# Substitutions in a nanobody against a Sphingopyxis DUF736 protein

The starting design was a nanobody (VHH) that sat against a largely β-stranded surface of its target, a DUF736 domain-containing protein from Sphingopyxis. All structures and outcomes described here were predicted computationally, and none was tested by experiment.

Target sequence: MAAIGIVSGTIDKGFVGQIRTLSIRAAIEIRANRSKSADVQPDYRIWSDDVEIGAGWIRFSETSGKRYVSLNFAAPEFGPRRIYANLGRAAGQDRDDVFAILWNPVD

Starting design: EVQLVESGGGLVQPGRSLTLSCAASGFTGPIILIGWYRQAPGKQRELVAAIVVGFPFYADSVKGRFTISRDNAKNSIYLQMNSLRPEDTALYYCAAKIPRDLSRRYWGQGTQVTVSS

Structure prediction before any mutation:
Amino acid sequence: MAAIGIVSGTIDKGFVGQIRTLSIRAAIEIRANRSKSADVQPDYRIWSDDVEIGAGWIRFSETSGKRYVSLNFAAPEFGPRRIYANLGRAAGQDRDDVFAILWNPVD
Amino acid sequence: EVQLVESGGGLVQPGRSLTLSCAASGFTGPIILIGWYRQAPGKQRELVAAIVVGFPFYADSVKGRFTISRDNAKNSIYLQMNSLRPEDTALYYCAAKIPRDLSRRYWGQGTQVTVSS
């Protein structure tokens, strides 16, 4: 999986960071959705400046049972298809509060 | 006590340069965002340039003209502002975020930059 960004934060509080691809440079906030009222609503909404550009969900690994964060980016800058990603370990980082945005090239 | 102290603002002519400085102190852990916001009269405050999780970020309006740099030994950041335009006139704030309180942004007092003939 290719890293398309980097963020810092925690599952409970959300994340701050940036997207860094060849064509997209955006500061982002992955904000906890405190107003969530239904299971279908996302656990996070992703913002760049006052524009919502995606959403996130807390998932559980079937193998380890540990929580991880899944992301979906949907804005014109990403083209007509959604970009799916997960937060994972950042290469060369020892800190437990820094994560790579790992692109998941599906379909 | 967390403090951010700006310096380097002033009145300059269009096309000239300024360097802003921000000294950070009182932080006991990593800083995940540190950089500059600005607010022009009648406008909302906007992010100008920052080091965000270790990488520089620039707003489109300043890209290619402004450069952010960091001196980790002095716990300071600098904003080199070249080719200044009247629309760069604003109160410039140093700002920081830490991982344990993402809802809070720490702010300096602000330093005025005025670009005028």

Residues are numbered sequentially along each chain, not by an antibody scheme. The binder's CDR2 formed backbone hydrogen bonds to target Gln18 and Arg20, and placed Val53 among mostly hydrophobic target residues. CDR1 touched target Ser8 and Arg95. CDR3 lay along target Lys13 to Val16, and its Arg105 formed a salt bridge with target Glu29. Each design was built from and compared with the current lead, initially this starting design.

1. P99L replaced a CDR3 proline that only grazed target Ser8, Arg95 and Asp97. The substitution was predicted to stabilize the complex greatly, and this design became the current lead. Leu99 rested against target Gly9 and Asp97 and made a backbone hydrogen bond to target Lys13. Elsewhere, binder Leu33 gained contact with target Val16, while binder Leu102 lost target Gly14. Leucine probably filled space that proline left open, and removing the ring may also have freed the backbone to hydrogen-bond.

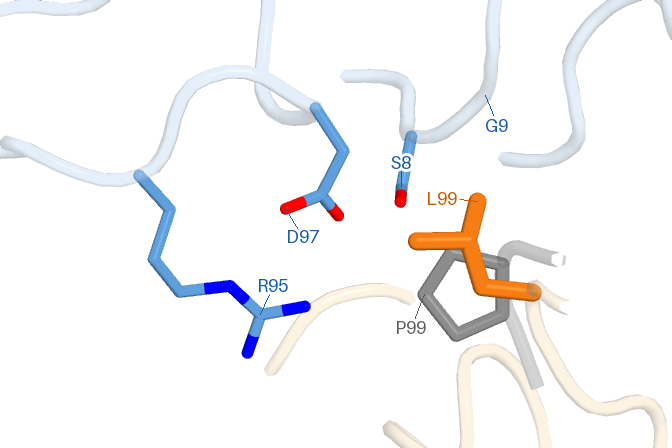
P99L, with the old side chain in gray, the new one in orange, and target Ser8, Gly9, Arg95 and Asp97 in blue. Each close-up shows one of several predicted models, with close polar atoms joined by dashes; the discussion ignores those that don't recur across predictions.

2. V53L lengthened the CDR2 side chain that sat against target Ile6, Val7, Ser8 and Val98. It was predicted to destabilize the complex and was not kept. Leu53 exchanged target Val98 for Gly17. Although some contacts formed elsewhere, the losses included the backbone hydrogen bond from binder Val52 to target Gln18, suggesting that the larger residue pushed CDR2 out of position.

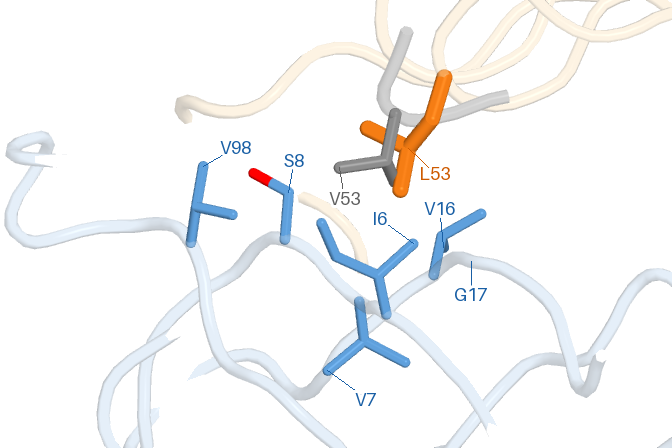
V53L beside target Ile6, Val7, Ser8, Gly17 and Val98.

3. V53L+R100E+R105Y combined the same CDR2 substitution with two in CDR3, where Arg100 made a backbone hydrogen bond to target Lys13 and Arg105 paired with target Glu29. Strong destabilization was predicted. Glu100 kept the backbone bond, Tyr105 replaced the salt bridge with a hydrogen bond, and binder Val52 and Phe55 both lost their backbone bonds to target Gln18. Losing the charge pair may have compounded the disturbance of CDR2, but neither arginine substitution was tested alone.

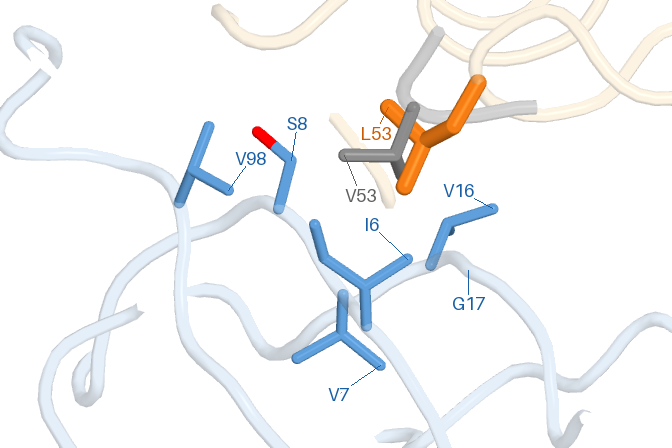
The V53L substitution of this design, with target Ile6, Val7, Ser8, Gly17 and Val98.

4. F55L changed a CDR2 phenylalanine that touched target Ile6 and Arg20 and bonded through its backbone to target Gln18. This was predicted to stabilize the complex, and it joined P99L in the current lead. Leu55 kept the Gln18 bond and the Arg20 contact but no longer reached Ile6. No new contact explained the gain, although the smaller side chain may have fitted more easily.

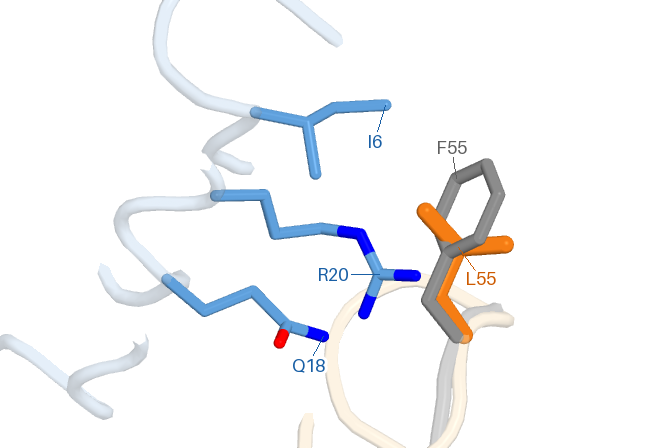
F55L with target Ile6, Gln18 and Arg20.

5. I32L+V52N+L102W altered all three CDRs. In the current lead, Ile32 touched target Ser8 and Val16, Val52 lay against target Gly17 and Gln18, and Leu102 met target Phe15 and Val16. The combination was predicted to destabilize the complex severely. The binder could not be placed reliably, so no new contacts could be read. Polarity at position 52 or bulk at 102 could have contributed, but their effects were not separable.

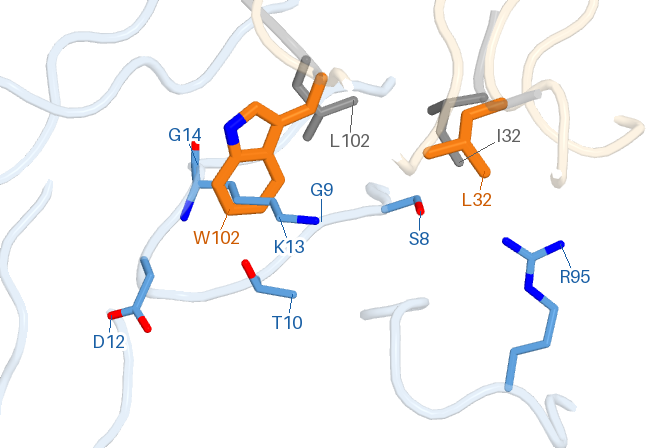
L102W and I32L laid onto the earlier design's pose, near target Ser8, Gly9, Lys13 and Gly14.

6. I32V shortened the CDR1 residue that contacted target Ser8 and Val16. Predicted stability was essentially unchanged, and the current lead was retained. Val32 reached both of the same residues, so the extra methyl group of isoleucine appeared dispensable.

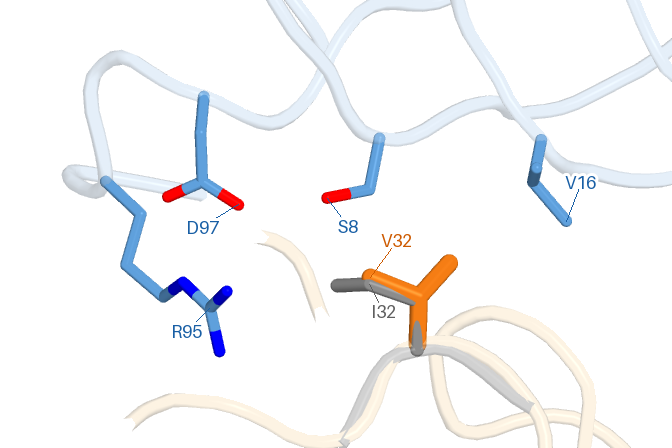
I32V near target Ser8, Val16, Arg95 and Asp97.

7. L99Q put a polar amide where the binder's leucine met target Gly9 and Asp97. The prediction was a less stable complex. Gln99 stayed against Asp97 but lost Gly9, consistent with a nonpolar side chain being better suited to cover the flat surface that a glycine presents.

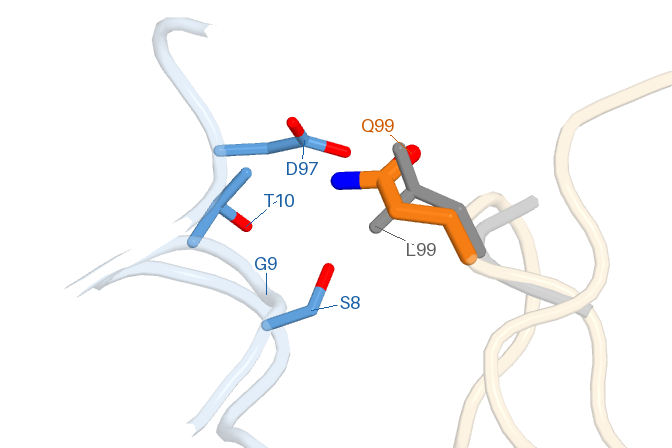
L99Q alongside target Ser8, Gly9, Thr10 and Asp97.

8. V53L+L55H+K97P changed Val53, at the target patch around Ile6; Leu55, beside target Gln18 and Arg20; and CDR3 Lys97, which in the current lead touched target Val16 and formed a salt bridge with target Glu29. Together they were predicted to destabilize the complex greatly, and no dependable binding arrangement emerged. V53L had already been unfavorable alone. Proline at 97 removed a positive charge and may also have distorted the base of CDR3.

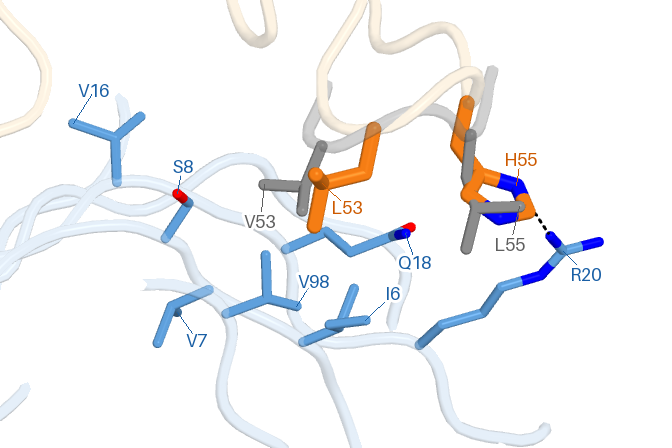
V53L and L55H with target Ile6, Val7, Ser8, Gln18 and Arg20.

9. F57V removed the CDR2 aromatic ring that lay over target Ala26 and Ala27. It was predicted neither to stabilize nor to destabilize the complex appreciably and was not carried forward. Val57 touched only Ala26, and binder Val52 lost its packing against target Gln18. These lost contacts apparently contributed little.

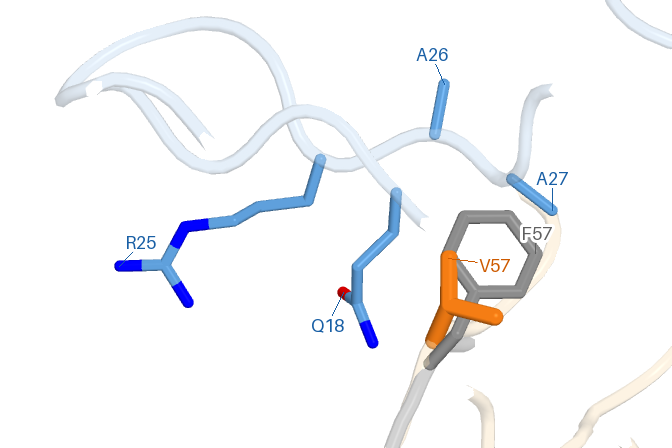
F57V beside target Gln18, Arg25, Ala26 and Ala27.

10. I32N+L55M+L99F replaced three aliphatic binder residues: Ile32 at target Ser8 and Val16, Leu55 at target Gln18 and Arg20, and Leu99 at target Gly9 and Asp97. A large loss of stability was predicted. Yet Asn32 hydrogen-bonded to target Ser8, Met55 preserved the earlier contacts, and Phe99 added target Thr10. The contacts therefore did not explain the result. Stripping water from the asparagine or crowding by the phenylalanine were possible costs.

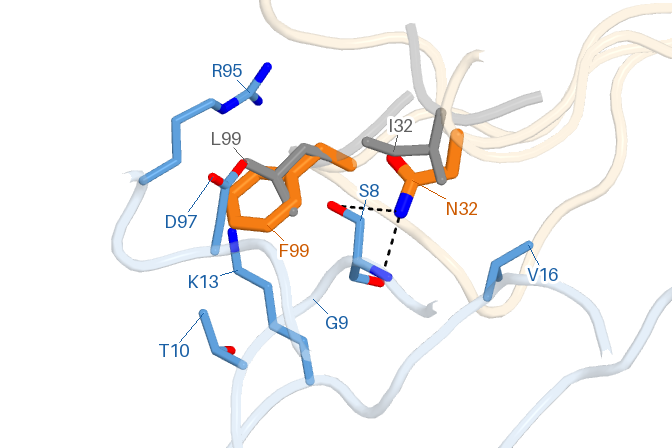
L99F and I32N among target Ser8, Gly9, Thr10, Val16 and Asp97.

11. P30H+I32V+V52I changed CDR1 Pro30, which touched target Arg95, along with Ile32 at target Ser8 and Val16 and Val52 at target Gly17 and Gln18. The set was predicted to stabilize the complex, and all three substitutions entered the current lead. His30 and Val32 kept their predecessors' contacts. Ile52 retained Gly17 and the backbone bond to Gln18, while its packing shifted from Gln18 to target Ala27. That longer reach was a plausible source of the gain, since I32V alone had been neutral, but a contribution from His30 could not be excluded.

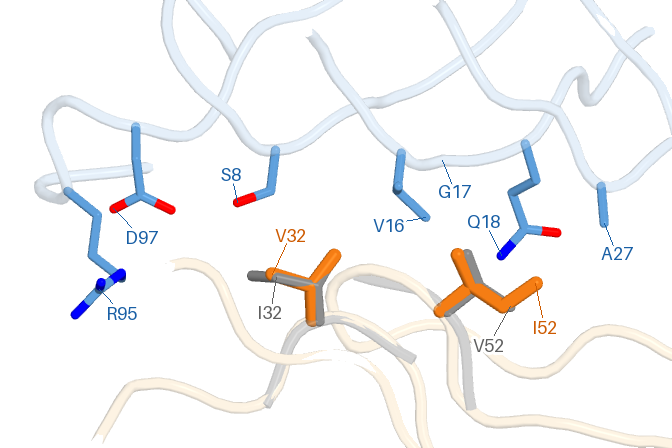
V52I and I32V with target Ser8, Val16, Gly17, Gln18 and Ala27.

12. L33T placed a smaller, more polar residue where CDR1 touched target Val16. The complex was predicted to be about as stable as before, and the current lead kept Leu33. Thr33 made only marginal contact with Val16, while binder Ile52 gained packing against target Gln18. Other binder residues also covered Val16, which may have made the leucine dispensable.

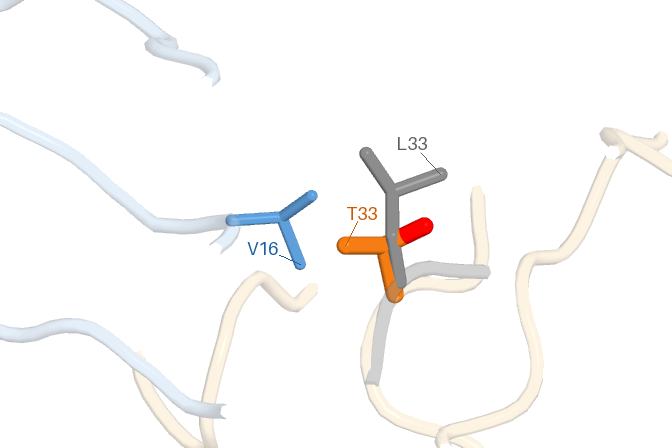
L33T next to target Val16.

13. V53Q introduced a longer, polar side chain in place of the valine that met target Ile6, Val7, Ser8 and Val98. It was predicted to destabilize the complex strongly. Gln53 hydrogen-bonded to target Ser8 and the backbone of target Val7, but lost Val98. Binder Ile52 also lost its backbone bond to target Gln18, and binder Arg105 came near the similarly charged target Arg31. As with leucine, a longer residue here seemed to disturb the neighboring backbone bond, and the new polar contacts did not compensate.

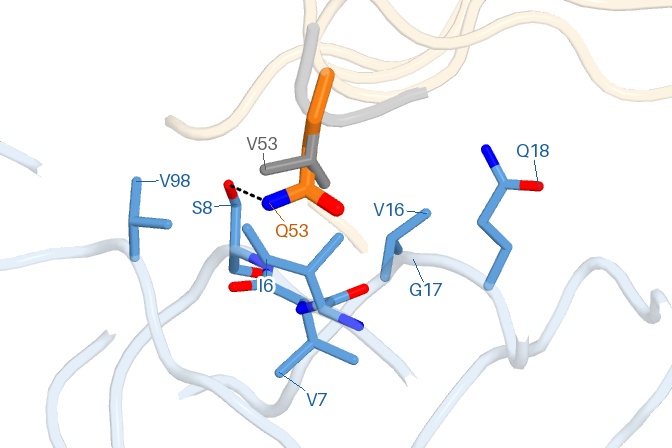
V53Q among target Ile6, Val7, Ser8, Gln18 and Val98.

14. I52L+V53T+F57I altered three CDR2 residues: Ile52 at target Gly17 and Ala27, Val53 at the target patch around Ile6, and Phe57 at target Ala26 and Ala27. The predicted effect was severe destabilization, with the binder's position left uncertain. Threonine resembles valine in shape, so its hydroxyl may have been poorly suited to the largely nonpolar patch, although the other two substitutions could also have been responsible.

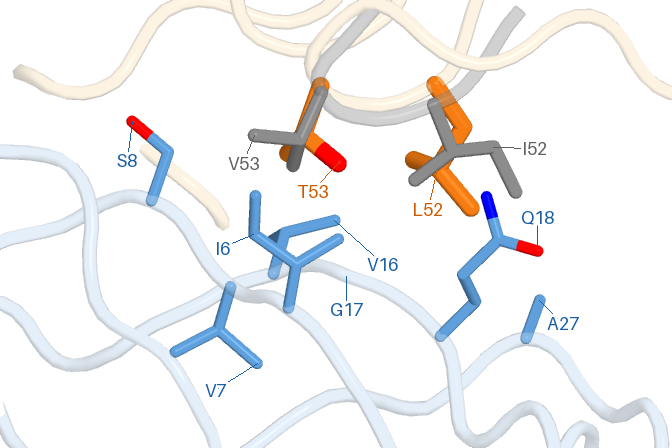
V53T and I52L with target Ile6, Val7, Ser8, Gly17, Gln18 and Ala27.

15. I52L alone moved the branch point of the binder residue that touched target Gly17 and Ala27 and bonded through its backbone to target Gln18. This was predicted to destabilize the complex. Leu52 kept all those interactions and added packing against Gln18, so lost contacts were not the explanation. The preference of β-branched residues such as isoleucine and valine for an extended backbone may have mattered.

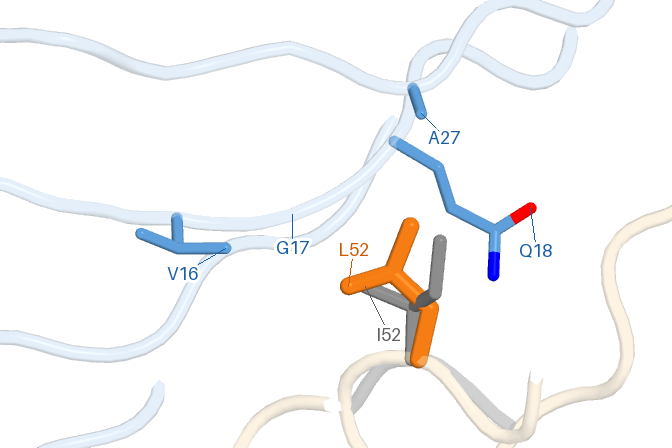
I52L beside target Val16, Gly17, Gln18 and Ala27.

16. F57L exchanged the binder's ring over target Ala26 and Ala27 for an aliphatic side chain. Predicted stability hardly moved, and Phe57 stayed in the current lead. Leu57 touched both alanines as well as target Arg25. Together with F57V, this suggested a position tolerant of nonpolar residues of different sizes.

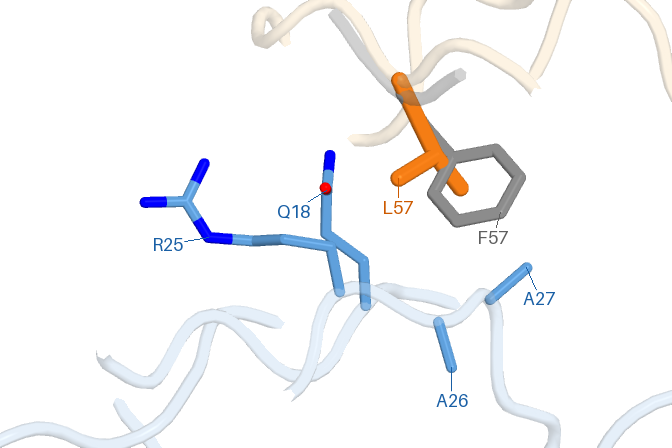
F57L near target Gln18, Arg25, Ala26 and Ala27.

17. K97D reversed the charge of the CDR3 lysine that rested against target Val16. The reversal was predicted to destabilize the complex greatly. The binder's new aspartate lost the Val16 contact and sat close to target Glu29. Repulsion between the carboxylates, together with loss of the lysine's long aliphatic stem, was the likely cause.

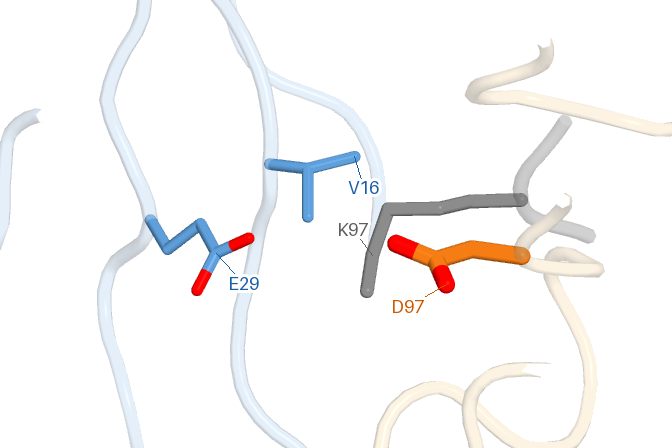
K97D with target Val16 and Glu29.

18. I52W+K97I+R100K changed binder Ile52 at target Gly17 and Ala27, Lys97 at target Val16, and Arg100, whose backbone bonded to target Lys13. A far less stable complex was predicted, and the binder had no well-defined placement. Tryptophan may have been too large for position 52, and isoleucine removed a positive charge near target Glu29, but the loss could not be assigned to any one substitution.

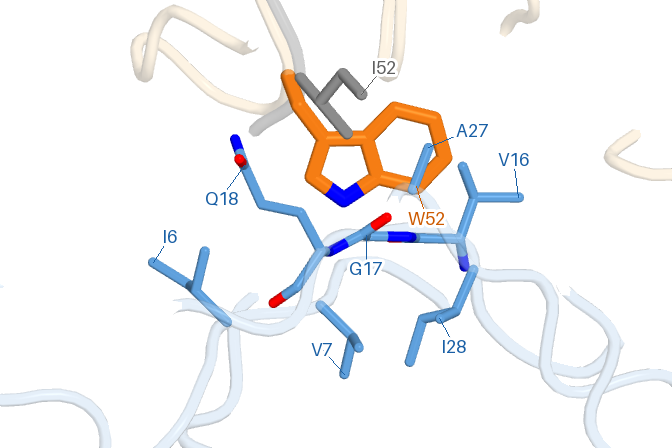
I52W laid onto the earlier design's pose, with target Val16, Gly17, Gln18, Ala27 and Ile28.

19. I98V trimmed a CDR3 residue that had no consistent contact with the target. No appreciable change in stability was predicted, and the substitution was not retained. The valine likewise made no lasting contact, which probably explained the lack of effect.

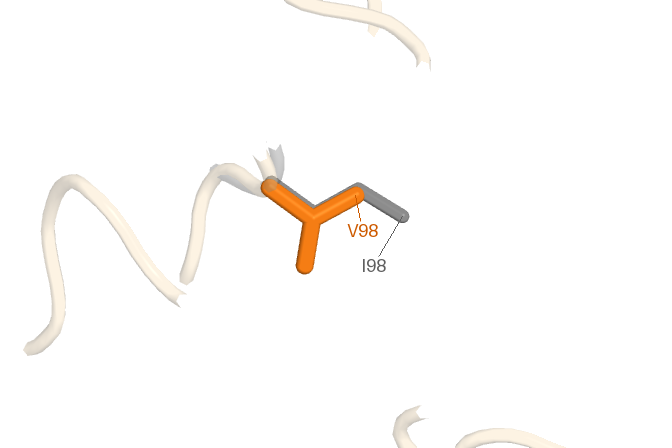
I98V in the binder, with no target residue close enough to be drawn.

The best design overall was design 11, which carried P30H+I32V+V52I+F55L+P99L relative to the start. Together these substitutions were predicted to stabilize the complex greatly, and the interface was modelled with confidence.

Final design: EVQLVESGGGLVQPGRSLTLSCAASGFTGHIVLIGWYRQAPGKQRELVAAIIVGLPFYADSVKGRFTISRDNAKNSIYLQMNSLRPEDTALYYCAAKILRDLSRRYWGQGTQVTVSS

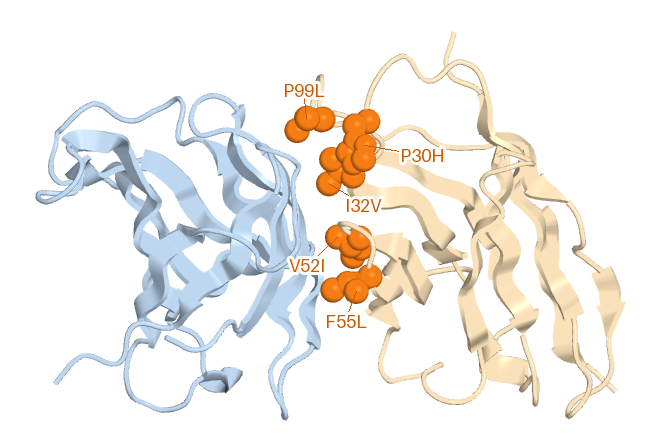
The whole final complex, with the target in pale blue, the binder in pale orange and the side chains that differ from the start as orange spheres.

For this target, the predictions favored a binder that preserved the CDR2 backbone hydrogen bonds to target Gln18 and Arg20 and surrounded them with modestly sized aliphatic side chains. Binder position 53 did best with valine, set against target Ile6, Val7, Ser8 and Val98. Position 52 favored β-branched isoleucine over leucine, and position 55 favored leucine over phenylalanine.

In CDR3, the predictions favored leucine at 99, covering target Gly9, and lysine at 97, lying against target Val16 near Glu29. The final interface also retained binder Leu102 against target Phe15 and Val16, and the salt bridge from binder Arg105 to target Glu29, although neither binder residue was varied alone. Binder positions 32, 33, 57 and 98 tolerated the smaller residues tried singly.

The predictions argued against longer side chains at binder position 53, proline or glutamine at 99, and a negative charge at 97. Extra contacts or side-chain hydrogen bonds did not by themselves signal greater predicted stability, particularly when they came at the cost of a CDR2 backbone bond.